Substitutions in an antibody Fv directed at a DUF6974 domain-containing protein

The target was a bacterial DUF6974 domain-containing protein, used with this sequence: MLINITIQTFISQNELELSVSRWDQVKHEHMPKLHNLGLERYTTSRIWNQKEKHQLAHIFEYKDQNSMEACLPIWGSIEKLWREKITNKTQSFRGVQIDCLDAADTDG

Starting Fv, numbered sequentially along each chain: VH: QVQLVQSGAEVKKPGSSVKVSCKVSGGTFIYFSINWVRQAPGQGLEWMGRIFYENGKTNYAQKFQGRVTITADESTSTAYMELSSLRSEDTAVYYCARDSPINNEEIWGQGTMVTVSS VL: DIQMTQSPSSLSASVGDRVTITCQASQDIYRYLNWYQHKPGKAPNLLISDADDLQTGVPSRFSGSGSGTHFTFTISSLQPEDIATYYCQHYGYGFTYTFGQGTKLEIK

All structures and binding outcomes described here came from computational prediction, and none was measured.

Step 1. With VH Y31→N + VL F95→Y, the binder was expected to bind less tightly than the starting design, which remained the template. VH Y31, in CDR-H1, had rested against target M1, D64 and V96, and VL F95, in CDR-L3, against target E69 and A70. The variant could not be placed reliably. A smaller side chain at the first site or an added hydroxyl at the second may have disturbed the packing.

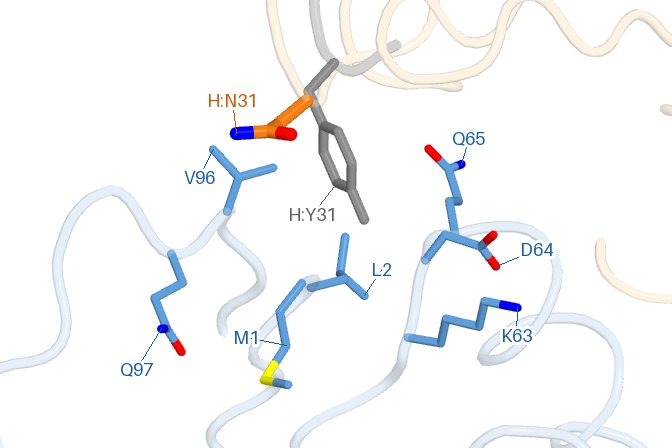
VH Y31→N near target M1, D64 and V96, with the old side chain in gray, the new one in orange and target residues in blue. The close-ups each come from a single predicted structure, whose polar contacts are dashed; some don't hold up in repeat predictions, and the text doesn't count them.

Step 2. The substitutions VL D28→E + VL F95→I left predicted binding about the same and were not retained. In CDR-L1, glutamate preserved the salt bridge from aspartate to target K80. Isoleucine only grazed target N66 and E69, and VL Y30 shifted its packing from target E79 and R83 toward P73 and S77. A hydrogen bond gained between VH R50 and target N66 may have offset the lost packing.

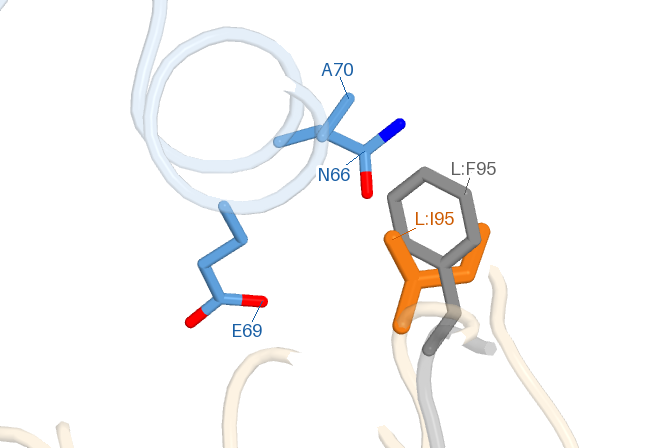
VL F95→I beside target N66, E69 and A70.

Step 3. The VH Y31→F + VL R31→E variant was predicted to bind worse and was discarded. VL R31 had lain against the like-charged target R83, so a glutamate might have seemed complementary, while VH position 31 lost only a hydroxyl. No dependable model of the complex emerged, leaving the decline unexplained.

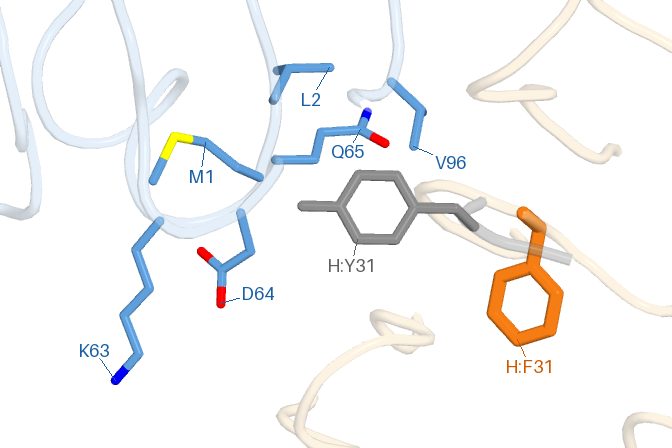
VH Y31→F, overlaid on the template's pose, near target M1, D64 and V96.

Step 4. With VL Y32→W + VL Y93→E, the binder was expected to bind far less tightly, and the template stood. VL Y32 had packed against target L72 and G76 and hydrogen-bonded to their backbone, while VL Y93 covered target P73. The binding mode became uncertain. Tryptophan may have been too bulky against this helix, or glutamate too polar for the proline surface.

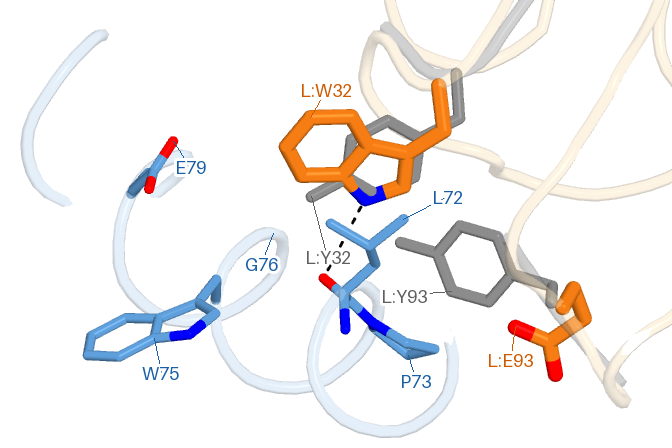
VL Y32→W + VL Y93→E beside target L72, P73, W75 and G76.

Step 5. The pair VH N103→S + VL D53→N weakened predicted binding and was dropped. VH N103, in CDR-H3, had only brushed target R94, and VL D53, in CDR-L2, had no consistent partner. The variant lacked a reliable placement, and such sparse contacts did not explain the loss.

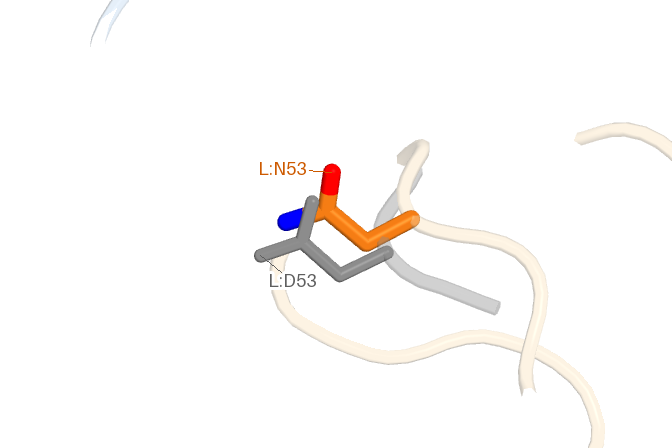
VL D53→N, with no target residue near enough to be drawn.

Step 6. The VH F52→L variant was predicted to bind better and became the template. Leucine, in CDR-H2, packed against target Q65 and N66 as phenylalanine had, and VL Y97 gained packing against target E69. An aromatic ring was evidently unnecessary here, and the smaller hydrophobic group may have let neighboring residues settle closer to the helix.

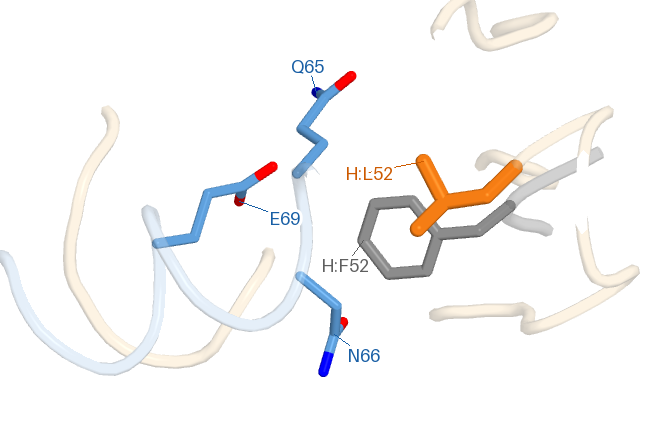
VH F52→L beside target Q65, N66 and E69.

Step 7. With VL D28→W, the binder was expected to bind about as tightly, so the template was unchanged. The salt bridge to target K80 gave way to packing against that lysine and a hydrogen bond to the backbone of target G76. The indole's contacts seemed roughly to repay the loss of the ion pair.

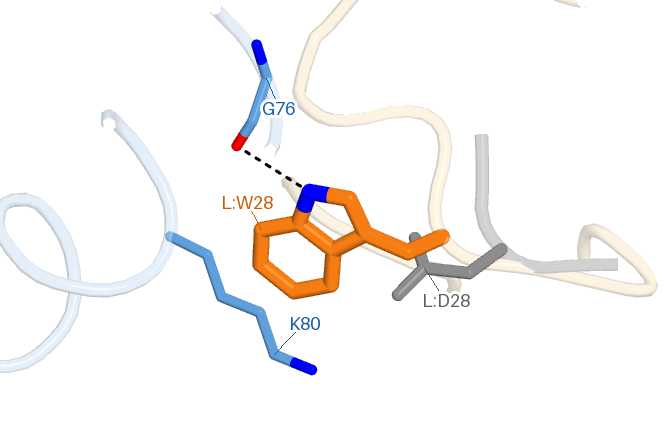
VL D28→W beside target G76 and K80.

Step 8. The substitution VH S100→H reduced predicted binding and was not kept. This CDR-H3 serine had hydrogen-bonded to target Q65. With histidine, the complex could not be modelled with confidence, possibly because the ring needed more room than the site offered.

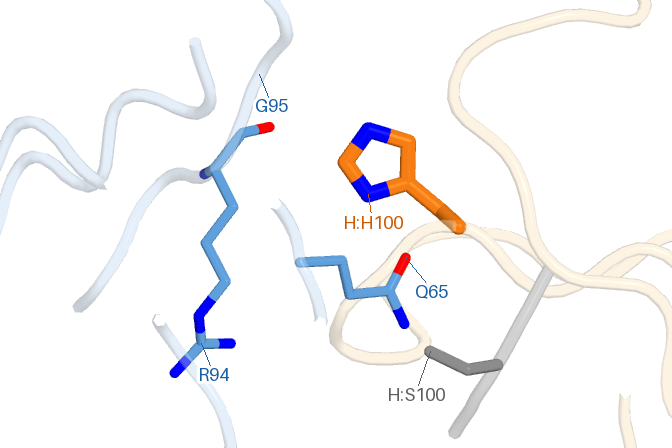
VH S100→H, overlaid on the template's pose, near target Q65, R94 and G95.

Step 9. The VH I102→R + VL Y91→L variant was predicted to bind far worse and was set aside. VH I102 had packed against target M68 and E69 and made a backbone hydrogen bond with target R94, while VL Y91 lay against target L72. No trustworthy arrangement was found. A positive charge near target R94 and reduced cover of target L72 were both plausible causes.

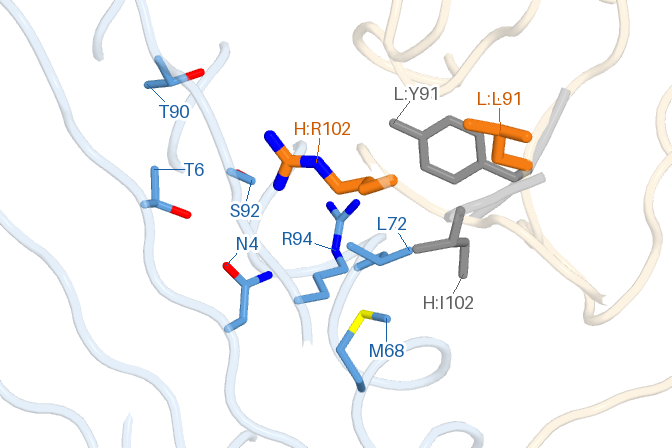
VH I102→R + VL Y91→L, overlaid on the template's pose, near target M68, L72 and R94.

Step 10. With VL D28→W + VL Y30→M, the binder was expected to bind more tightly, and this variant became the template. VL Y30 had covered target G76, E79, K80 and R83 and hydrogen-bonded to E79. Tryptophan gave up the aspartate's salt bridge and took over that hydrogen bond and much of that surface, while methionine packed against target L72, W75, G76 and E79. The binder shifted, bringing VH F32 onto target V96 and VL Y93 onto target L72, at the cost of contacts from VH Y31, S100 and I102. Since tryptophan alone had made little difference in step 7, the gain appeared to need methionine, which perhaps made room for the indole. Methionine was not tested alone.

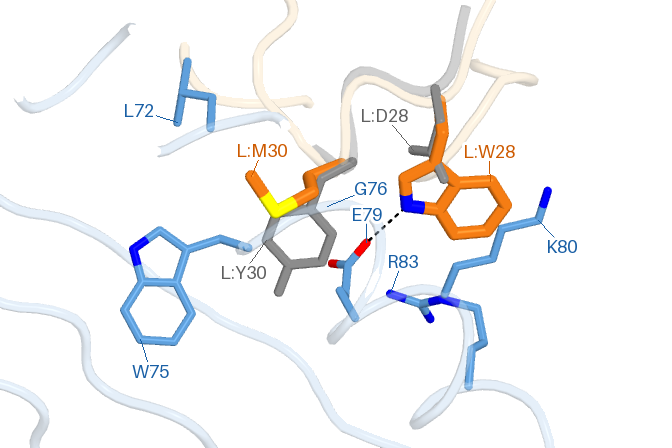
VL D28→W + VL Y30→M near target L72, W75, G76, E79, K80 and R83, with the old binder overlaid on the new pose.

Step 11. The VH R50→E variant was predicted to bind worse and was not adopted. Arginine, in CDR-H2, had formed a salt bridge with target E69, whereas glutamate placed a second negative charge beside it. Packing was both gained and lost elsewhere, but the exchange of attraction for repulsion was the most direct explanation.

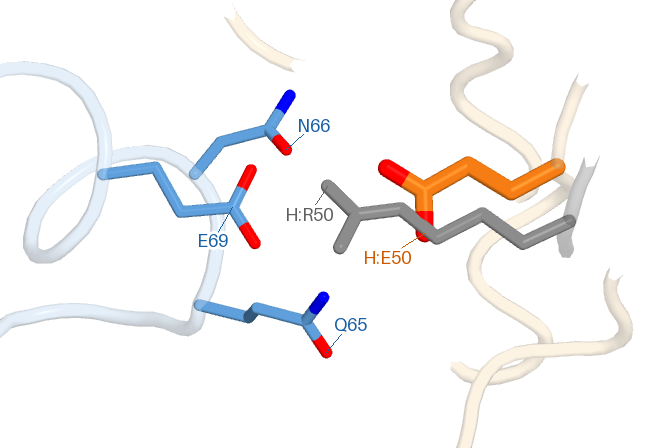
VH R50→E beside target Q65, N66 and E69.

Step 12. With VH E105→F + VL F95→G, the binder was expected to bind less tightly, and the template was kept. Neither residue at VH position 105, in CDR-H3, engaged the target consistently. VL F95 had covered target N66, E69 and A70, whereas glycine scarcely reached E69. The lost packing was the likelier cause, although an indirect effect of the VH substitution could not be excluded.

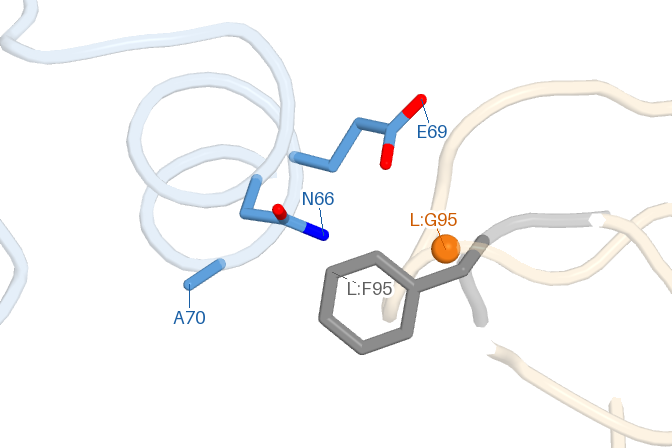
VL F95→G beside target N66, E69 and A70.

Step 13. The pair VH K57→Y + VL R31→S had little effect on predicted binding and was not carried forward. In CDR-H2, tyrosine packed against target N66, which lysine had only skimmed. In the shifted pose, VL R31 had hydrogen-bonded to target T90, including its backbone, and serine lost these bonds. Gain and loss may have cancelled, or both may have been small.

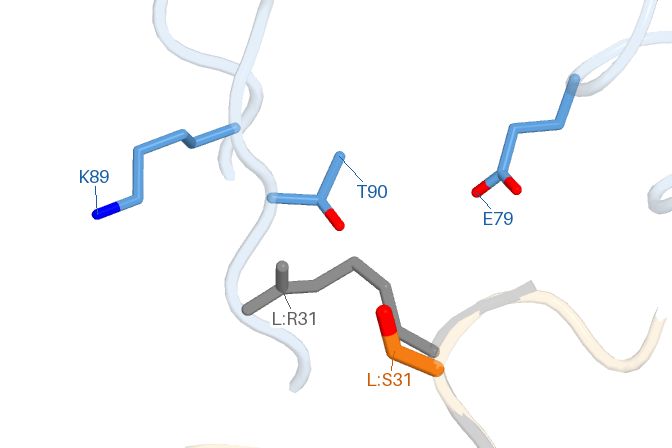
VL R31→S near target E79, K89 and T90.

Step 14. The VH N55→T + VL F95→E variant was predicted to bind worse and was discarded. VH N55, in CDR-H2, had hydrogen-bonded to target D64 and N66, while the shorter threonine hardly reached D64. Glutamate packed against target N66 and hydrogen-bonded to it, but surrendered the ring's contacts with target E69 and A70. Either loss could have outweighed the new bonds to N66, a second of which came from VH N59.

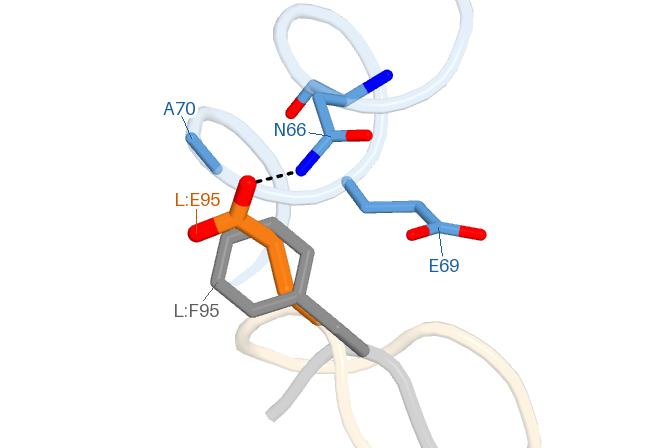
VL F95→E beside target N66, E69 and A70.

Step 15. With VH F32→L + VL R31→K, the binder was expected to bind more tightly, and the variant became the template. Leucine, in CDR-H1, kept the contact with target V96, and VH P101 now packed there too. Lysine retained the hydrogen bond to the backbone of target T90 but lost the other bond to that residue. The smaller leucine may have let CDR-H3 approach the valine, although neither substitution could be credited alone.

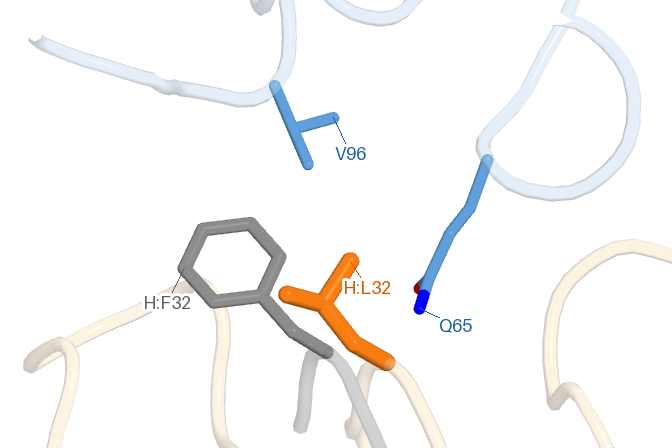
VH F32→L beside target Q65 and V96.

Step 16. The substitutions VL Y32→F + VL G92→V sharply weakened predicted binding and were not retained. VL Y32 had by then packed against target L72 and R94 and hydrogen-bonded to R94, while VL G92, in CDR-L3, lay just within reach of target E69 and L72. The variant had no reliable placement. Phenylalanine lacked the hydrogen-bonding hydroxyl, and valine may have crowded the site or strained the loop.

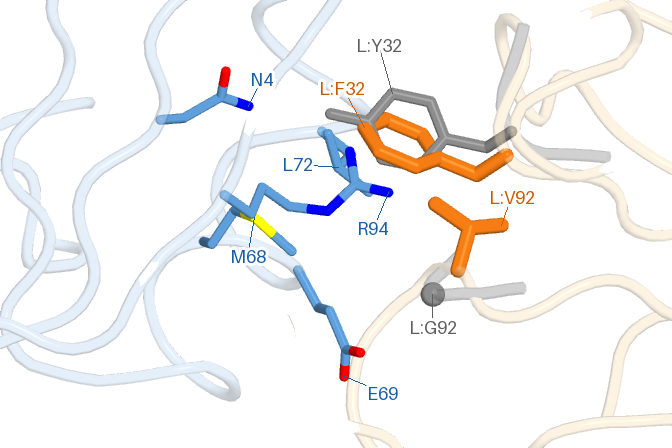
VL Y32→F + VL G92→V near target M68, E69, L72 and R94.

Step 17. The VL W28→D + VL F95→G variant was predicted to bind far worse, and the template stood. Aspartate formed a salt bridge with target R83 but sat near the like-charged E79, and the indole's broad packing and hydrogen bond were gone. Glycine again left target N66, E69 and A70 largely uncovered. The decline exceeded that of step 12, suggesting that tryptophan mattered in the shifted pose, although the templates and accompanying substitutions differed.

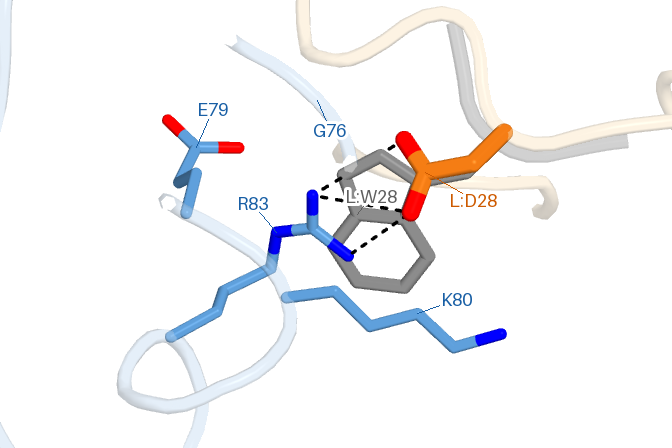
VL W28→D beside target G76, E79, K80 and R83.

Step 18. With VL Y32→F + VL G92→D, the binder was expected to bind far less tightly, and the variant was dropped. Its position on the target was again uncertain. The hydroxyl that had bonded to target R94 was missing, and aspartate may have been repelled by target E69. As in step 16, both the tyrosine and the glycine had been replaced, so their contributions could not be separated.

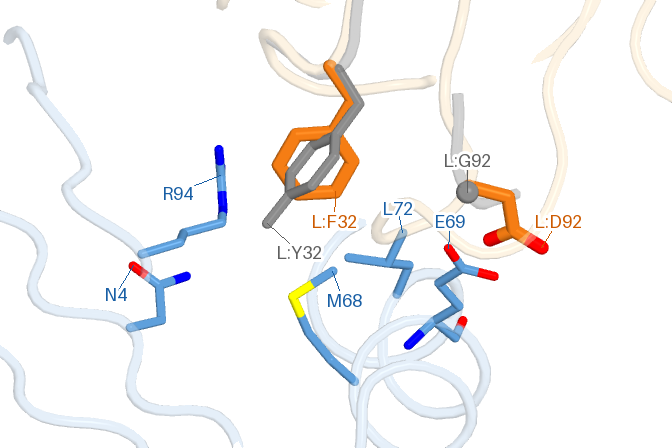
VL Y32→F + VL G92→D, overlaid on the template's pose, near target M68, E69, L72 and R94.

The best design was that of step 15, carrying VH F32→L + VH F52→L + VL D28→W + VL Y30→M + VL R31→K. It was predicted to bind far better than the starting Fv, and its interface was modelled with confidence.

Final sequence: VH: QVQLVQSGAEVKKPGSSVKVSCKVSGGTFIYLSINWVRQAPGQGLEWMGRILYENGKTNYAQKFQGRVTITADESTSTAYMELSSLRSEDTAVYYCARDSPINNEEIWGQGTMVTVSS VL: DIQMTQSPSSLSASVGDRVTITCQASQWIMKYLNWYQHKPGKAPNLLISDADDLQTGVPSRFSGSGSGTHFTFTISSLQPEDIATYYCQHYGYGFTYTFGQGTKLEIK

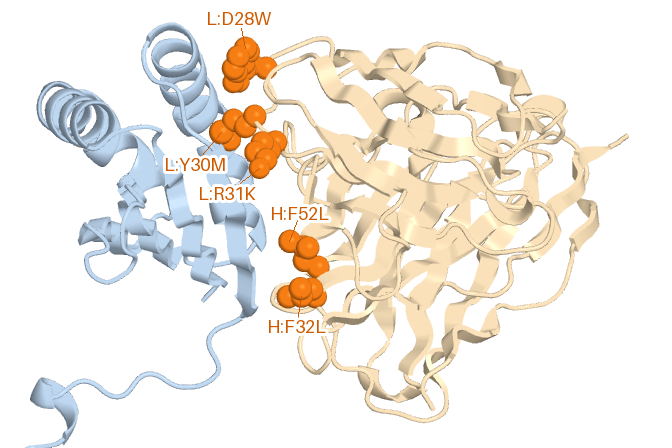
The final complex, with the target in pale blue, the binder in pale orange and side chains that differ from the start as orange spheres.

Overall, the predictions favored broad nonpolar cover of the target's helical surface, anchored by a few polar bonds. Between target L72 and R83, they favored a large indole at VL 28 together with a flexible methionine at VL 30. Around target E69, they favored a positive charge at VH 50, with VL Y97 supplying a hydrogen bond and VL F95 a packing surface, although isoleucine had been tolerated there in the earlier pose. At VH 52, against target N66, leucine was preferred to phenylalanine, and VH N55 bonded to target D64.

On the target's strands, the favored design placed compact nonpolar groups, VH L32 and P101, against V96, and VL K31 against the backbone of T90. Target R94 was held by hydrogen bonds from VL Y32 and Y91 and a salt bridge from VL D50.

The clearest features to avoid were a negative charge at VH 50 and, in the earlier pose, a bulky histidine at VH 100. Predicted binding also fell in every variant that replaced VL Y32, gave VL G92 a side chain or reduced VL F95 to glycine, and when VH I102 and VL Y91 were replaced together. Because these came from paired substitutions, they marked positions to alter with caution, without establishing that each was required.